A binder for this site on an actinomycete thioesterase has to cover nonpolar side chains on a set of strands while accommodating the positive charges and exposed backbone beside them.

Target sequence: MRHIYHCPLRWSDMDAYGHVNNAIFLRYLEEARIDFFSLRGKESKQGSVVARHEIDYRRQLAHRPTPVTIELWVTEVKAASFTVSYEVKDADVIYVQASTVVVLFDFETQRPRRVTAEEREFLLKYRDDAAEEAVAA

Starting minibinder, 63 residues: GLRERIFDAIRSDEEFRARHEAAYIELLGGTAEEFNRRWANPDNMPELIDEYFDLLDALEARQ

The two are predicted to dock like this:
């Protein structure tokens, strides 16, 4: 299934032309991940690092008082990493398509760590049948 | 940033690298030269990390 985050648009996020600055979309995606991982309760996030983002800017998003929708789902779960995919959108308009590769890391040992069984079970709930179309990009 | 520091720490861990290289050669039939070339490119770190744990799982399954 896809997780849904309603992302507020802040006036300070806009460029000189009144549209969300391209760099700010990374923060919106981070907010969506934070909201997503809050669903697991108290499982630690300090044991991971973002390794890569891929972002396609499809349309400009103008400032407005209502939030934009961010749909988030899991497209890959490997031994020590997973991939999250996103759509930043309104009903029939996609502003951004993106993905993030997250690598699991143990800060105490300073070494990579496996995705746990509990982490894997959570992530697999958010696989999506439409994920194949999102990955094709 | 944090990502660079984490990946640099992993790449500097000679014990971690040596264990991975040994398993890569033994289980996948690769060469030390091939491994070292892949290891030298930081863009390969996520793939190499996943490979390491897959190789450890394969070694465990042989017991």
């Amino acid at each position: 299934m896809r997780h849904i985050y309603h992302c507020p648009l802040r006036w300070s996020d806009m460029d000189a032309y009144g549209h969300v600055n391209n760099a700010i979309f990374l923060r919106y995606l981070e907010e969506a991940r934070i909201d997503f991982f809050s669903l697991r309760g108290k499982e630690s996030k300090q044991g991971s690092v973002v390794a890569r983002h891929e972002i396609d800017y499809r349309r400009q998003l103008a400032h407005r008082p209502t939030p934009v929708t961010i749909e988030l789902w899991v497209t890959e779960v490997k031994a020590a990493s997973f991939t999250v995919s996103y759509e930043v959108k309104d009903a029939d308009v996609i502003y951004v398509q993106a993905s993030t590769v997250v690598v699991l890391f143990d800060f105490e040992t300073q070494r990579p760590r496996r995705v746990t069984a509990e982490e894997r079970e959570f992530l697999l709930k958010y696989r999506d049948d439409a994920a194949e179309e999102a990955v094709a990009a | 940033g944090l990502r660079e520091r984490i990946f640099d720490a992993i790449r500097s861990d000679e014990e971690f690298r040596a264990r991975h290289e040994a398993a890569y050669i033994e289980l996948l039939g690769g060469t030390a030269e091939e491994f070292n070339r892949r290891w030298a490119n930081p863009d390969n770190m996520p793939e190499l990390i996943d490979e390491y744990f897959d190789l450890l799982d394969a070694l465990e399954a042989r017991q």

In the starting design, binder helix 1 lay against target Val49, Ala51, Phe105 and Phe107. The following loop and helix 2 met target Arg111 and Pro112, and helix 4 reached the Lys78 to Ser81 and Pro112 to Arg114 segments. All structures and binding outcomes here were computed, not measured. Each variant was made from the best design so far, called the template.

## Variant 1: F7V, D50M, D54V

Carrying F7V, D50M and D54V, the binder was predicted to attach far less firmly. Phe7 had rested on target Ala51, Asp50 had hydrogen-bonded to target Ala80 and Ser81, and Asp54 had grazed target Ala79. Methionine cannot replace those hydrogen bonds, but no reliable complex emerged, and any of the edits could have contributed.

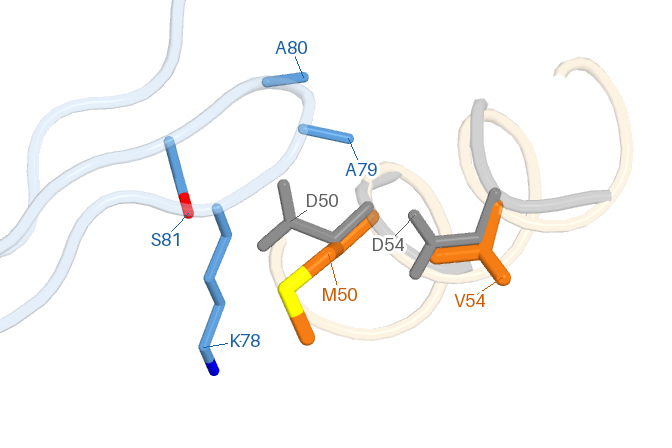
D50M and D54V laid onto the template's pose by target Lys78 to Ser81, with old side chains gray, new ones orange and target residues blue. Only one of the repeated predictions is pictured each time, with dashes for its possible hydrogen bonds; the text counts only contacts that most of the models share.

## Variant 2: F53L

With F53L in place, the binder underperformed the template in predicted binding. Phe53, on helix 4, had nestled against target Ala80, Pro112, Arg113 and Arg114. Leucine left the binding mode uncertain, suggesting that nonpolar character alone could not replace the flat ring.

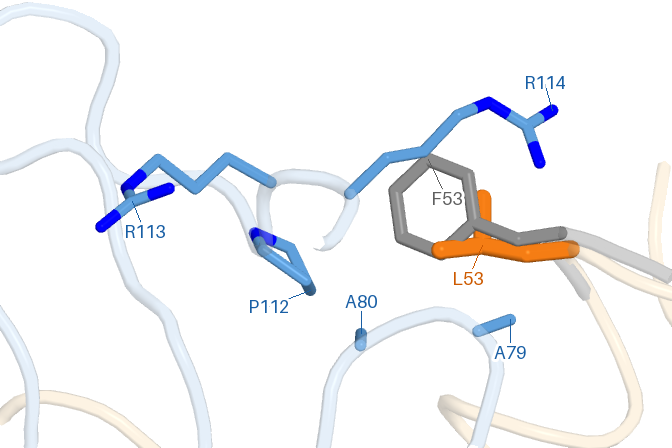
F53L beside target Ala80 and Pro112 to Arg114.

## Variant 3: D13Q

Engineered into the template, D13Q roughly preserved predicted binding. This loop residue exchanged a salt bridge with target Arg111 for a hydrogen bond to the backbone of target Gln110. One polar contact may have compensated for the other, and the edit was not kept.

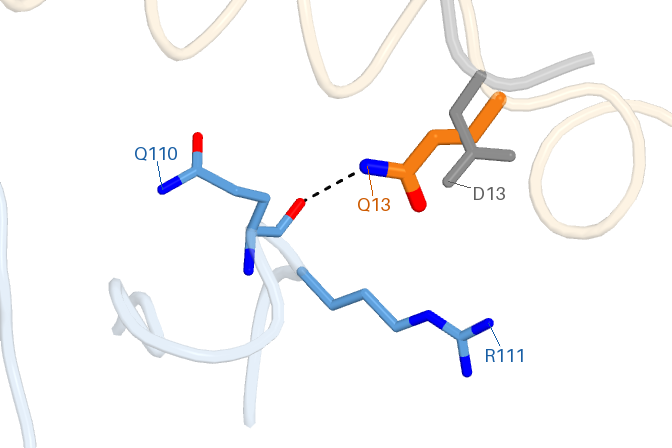
D13Q with target Gln110 and Arg111.

## Variant 4: F53V

With F53V, the binder was expected to bind less tightly. It could not be placed reliably on the target. Short, branched valine probably could not span the space between target Ala80 and Pro112 to Arg114 as phenylalanine had.

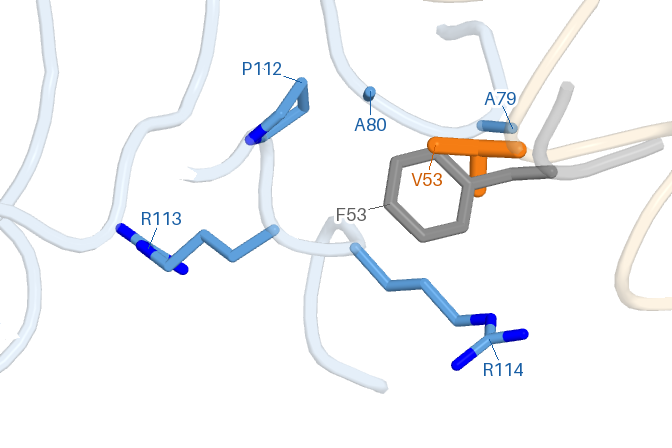
F53V near target Ala80 and Pro112 to Arg114.

## Variant 5: F16L

Carrying F16L, the binder was predicted to attach more firmly, and it became the template. Both side chains at this helix 2 position leaned on target Pro112. Leucine may fit the proline ring more comfortably, though the unchanged contact did not explain the gain.

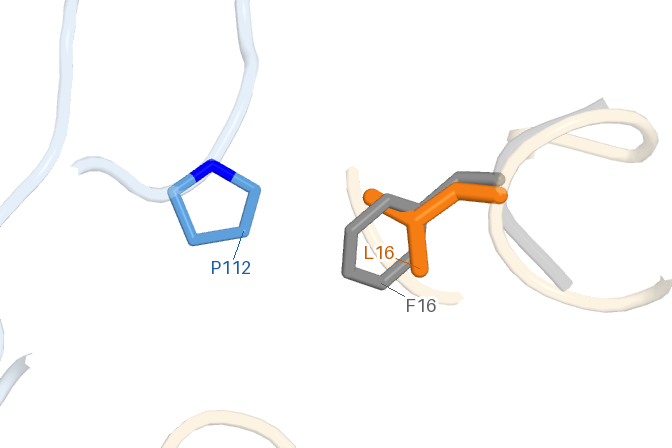
F16L against target Pro112.

## Variant 6: E15D

With E15D in place, the binder about matched the template in modelled binding. The shorter acid on helix 2 retained the salt bridge to target Arg111, whose flexible side chain could presumably accommodate either length. The template kept Glu15.

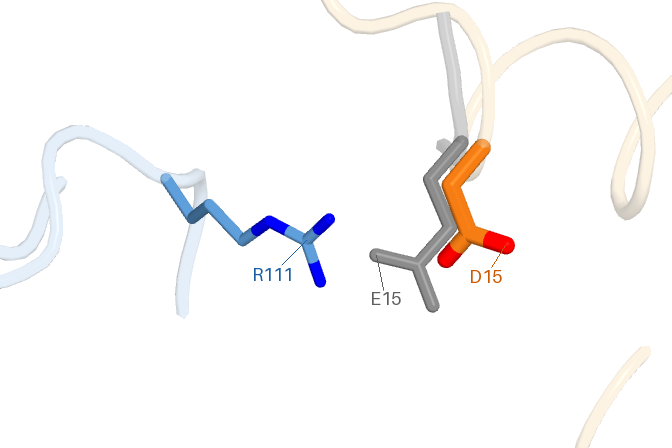
E15D next to target Arg111.

## Variant 7: F53W

Introduced into the template, F53W greatly loosened predicted binding. No dependable arrangement replaced the packing of Phe53 on target Ala80 and Pro112 to Arg114. Tryptophan is also aromatic, but its double ring may have been too large for that space.

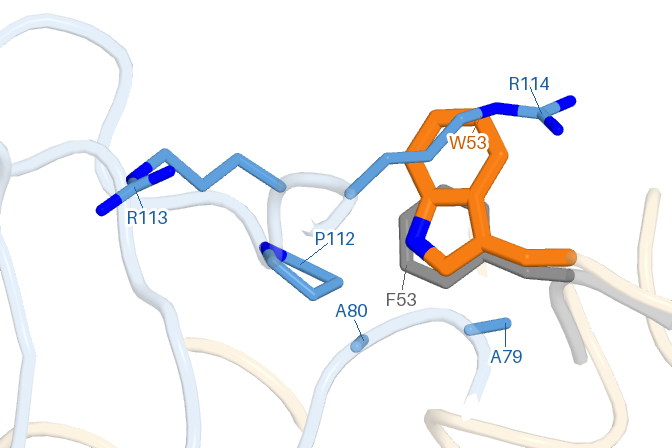
F53W with target Ala79, Ala80 and Pro112 to Arg114.

## Variant 8: F53N

With F53N, the binder was expected to bind far less tightly, and its position became uncertain. A small polar amide probably offered little of the broad surface that phenylalanine had presented to target Pro112 and the adjoining arginines.

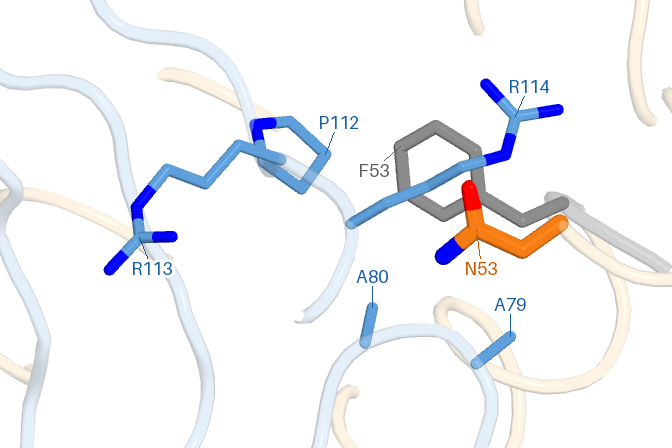
F53N laid onto the template's pose near target Ala80 and Pro112 to Arg114.

## Variant 9: I6V

Carrying I6V, the binder attached more firmly in the prediction, and the edit joined F16L in the template. Valine, one carbon smaller, kept this helix 1 position against target Val49, Phe105 and Phe107, while binder Ile49 lost contact with target Val103. The helices may have settled differently, but the contacts gave no clear reason for the improvement.

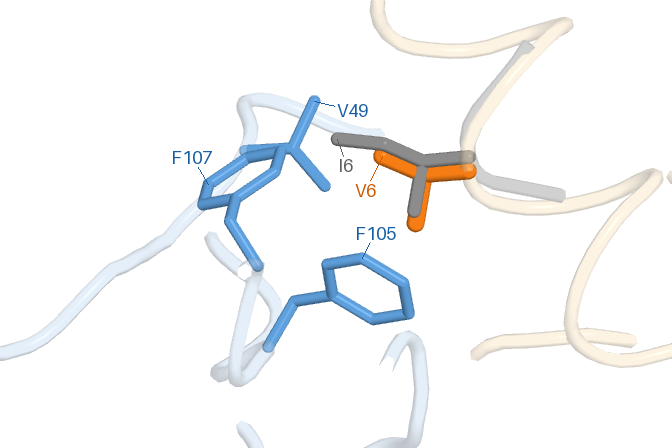
I6V among target Val49, Phe105 and Phe107.

## Variant 10: L2S, D50V, F53Y

With L2S, D50V and F53Y in place, computed binding fell far below the template's, and no trustworthy complex was obtained. Serine removed nonpolar bulk that had covered target Val49 and Phe107, valine lacked the carboxylate that had engaged target Ala80 and Ser81, and tyrosine added a hydroxyl to the ring at binder position 53. Their effects could not be separated.

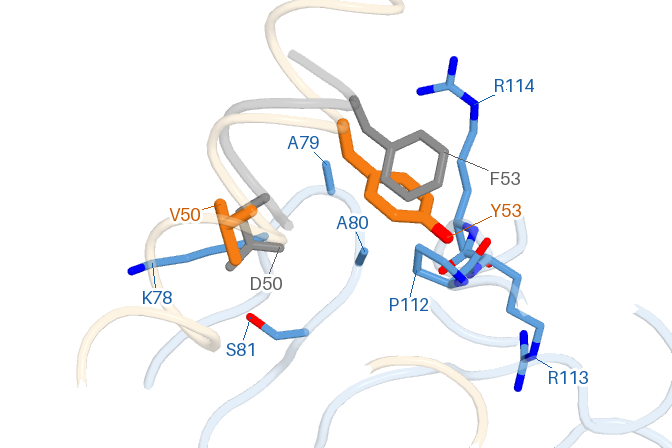
F53Y and D50V overlaid on the template's pose by target Lys78 to Ser81 and Pro112 to Arg114.

## Variant 11: R3W, I49Y, D50Y

Built into the template together, R3W, I49Y and D50Y sharply weakened predicted binding. Arg3 had hydrogen-bonded to the backbone of target Ala51, Ile49 had touched target Pro112, and Asp50 had bonded to target Ala80 and Ser81. Three large aromatics may have crowded the interface and broken those bonds, though the modelled complex was too uncertain to tell.

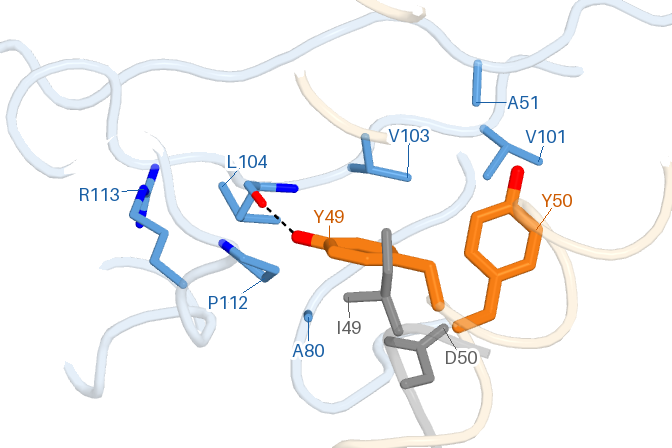
D50Y and I49Y near target Ala80, Val103 and Pro112.

## Variant 12: F7R, D50H, F53V

With F7R, D50H and F53V, the binder was expected to bind much less tightly, and it found no convincing placement. The edits put a charge where Phe7 had covered target Ala51, replaced the acid facing target Ser81 and removed the ring beside target Pro112. F53V alone had hurt an earlier template, so it probably contributed.

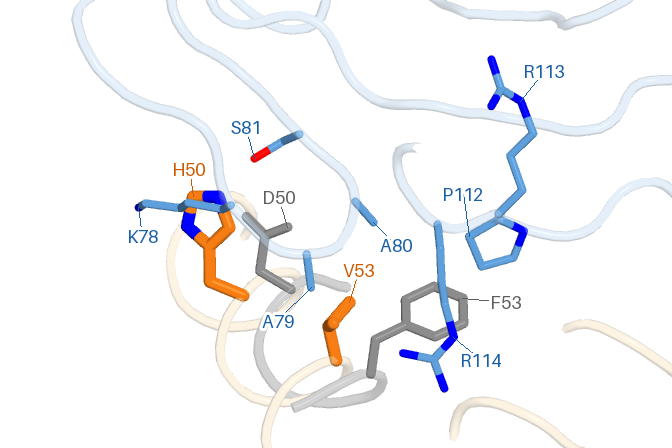
F53V and D50H laid onto the template's pose near target Ala80, Ser81 and Pro112.

## Variant 13: D13N

Carrying D13N, the binder was predicted to attach about as firmly, and the template kept Asp13. The neutral amide gave up the salt bridge and only brushed target Arg111. Together with D13Q, this suggested that the loop's charge was dispensable, perhaps because binder Glu15 paired with the same arginine.

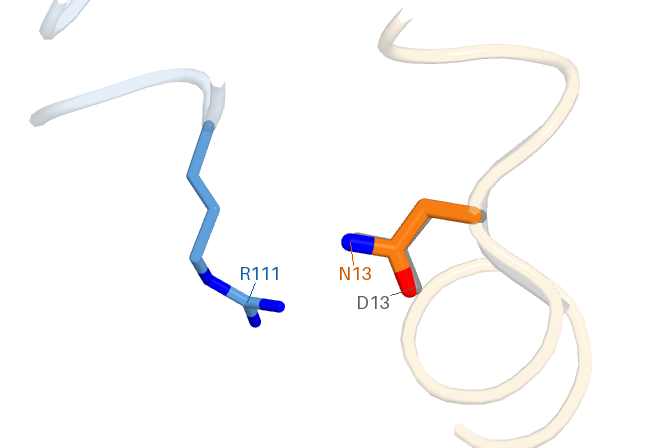
D13N beside target Arg111.

## Variant 14: H20S, L27V, Y52H

With H20S, L27V and Y52H in place, the binder outperformed the template in predicted binding, and all three were carried forward. Positions 20 and 27 on helix 2 and position 52 on helix 4 made no consistent target contact before or after. An effect on the binder's own helix packing is possible, but no single edit could be credited.

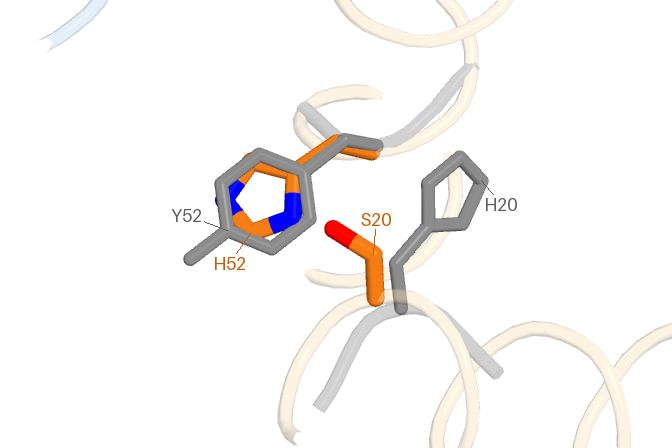
H20S and Y52H, with no target residue close enough to draw.

## Variant 15: F53K

Engineered into the template, F53K greatly loosened modelled binding and left the complex ill defined. Lysine replaced the ring with a flexible, positively charged chain. It probably both lost packing and met repulsion from target Arg113 and Arg114.

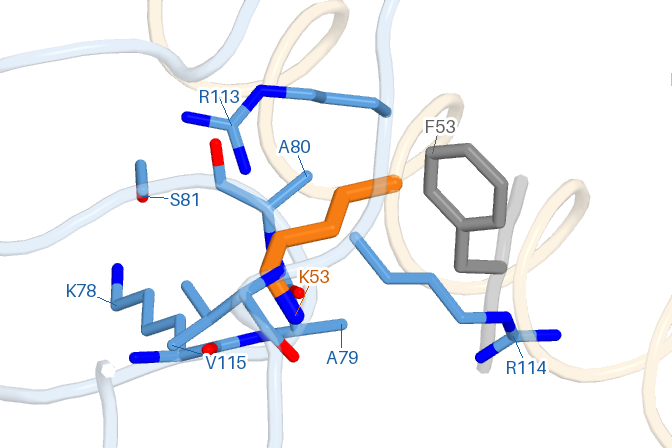
F53K overlaid on the template's pose by target Lys78 to Ser81, Arg113 and Arg114.

## Variant 16: R3L

With R3L, the binder was expected to bind less tightly. Leucine lay against target Val49, Ala51 and Val103 but could not make arginine's hydrogen bond to the Ala51 backbone. Binder Val6 also lost contact with target Val49, and binder Phe7 with target Ala51, suggesting that Arg3 had helped seat helix 1.

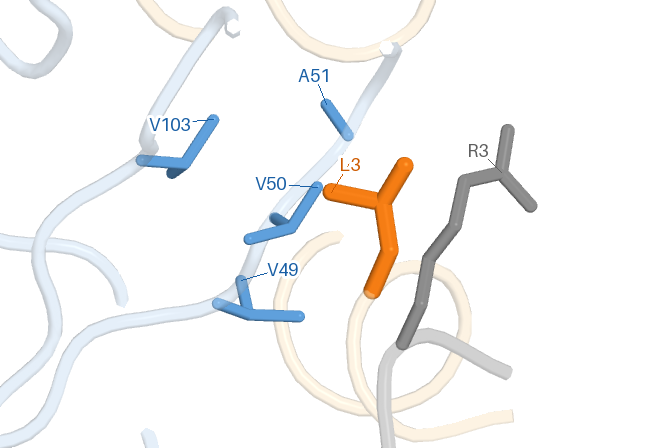
R3L with target Val49, Val50, Ala51 and Val103.

## Variant 17: D54F

Carrying D54F, the binder was predicted to attach less firmly. Asp54, on helix 4, had only skimmed target Ala79, and phenylalanine found no lasting partner. So faint a contact hardly explained the loss, though removing an acid near a positively charged surface may have mattered.

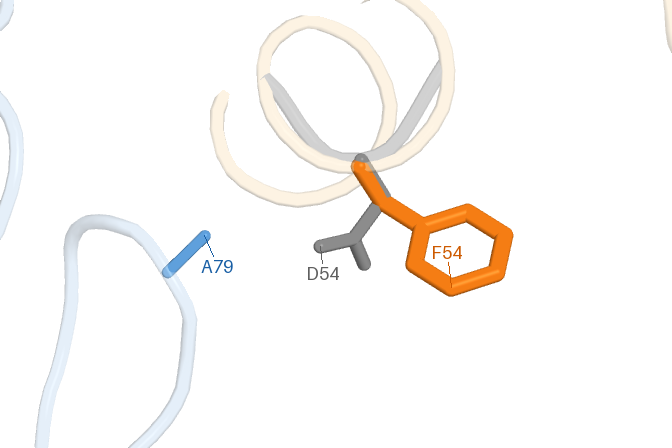
D54F near target Ala79.

## Variant 18: E15Q, D50I, F53L

With E15Q, D50I and F53L in place, the binder fell far short of the template in predicted binding and had no well-defined placement. The edits removed the charge paired with target Arg111, the carboxylate bonded to target Ala80 and Ser81, and the ring against target Pro112. Only F53L had been tried alone, and its smaller penalty on an earlier template suggested that the others added to the loss.

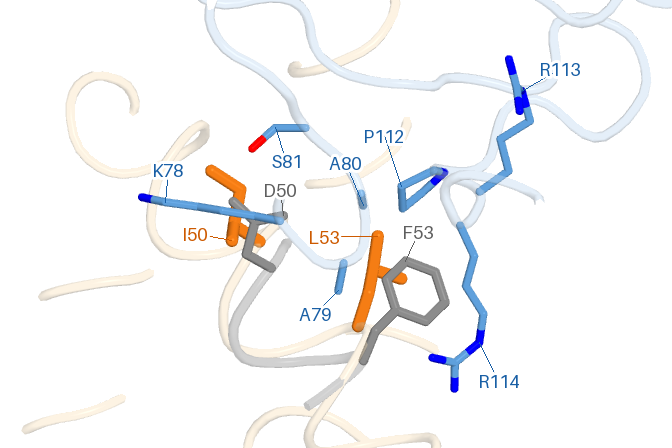
F53L and D50I laid onto the template's pose by target Lys78 to Ser81 and Pro112 to Arg114.

## The overall best design

The best design was variant 14, which combined I6V, F16L, H20S, L27V and Y52H. It was predicted to bind far better than the start, with a confidently modelled interface.

Final sequence: GLRERVFDAIRSDEELRARSEAAYIEVLGGTAEEFNRRWANPDNMPELIDEHFDLLDALEARQ

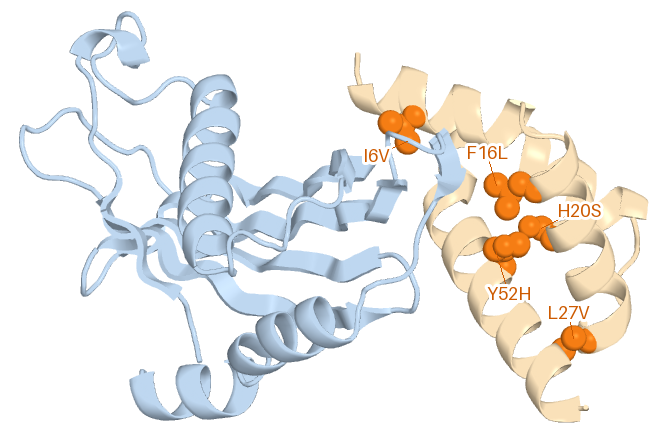
The whole final complex, with the target pale blue, the binder pale orange and side chains that differ from the start as orange spheres.

## What this target wants from a binder

The predictions favored phenylalanine at binder position 53, between target Ala80 and Pro112 to Arg114. They also supported keeping Asp50, whose carboxylate bonded to target Ala80 and Ser81, although it was only ever changed alongside other residues. On helix 1, they favored Arg3 for its bond to the target's Ala51 backbone, and valine over isoleucine at position 6, within a nonpolar face that included Leu2, Phe7 and Ile10. Leucine was preferred to phenylalanine at binder position 16, against target Pro112.

Binder acids at 13, 15 and 57 complemented the target's arginines, with neutral amides tolerated at 13 and either acid at 15. The predictions argued against aliphatic, amide, basic or larger aromatic side chains at 53, and against trading polar residues for nonpolar ones as in R3L and D54F.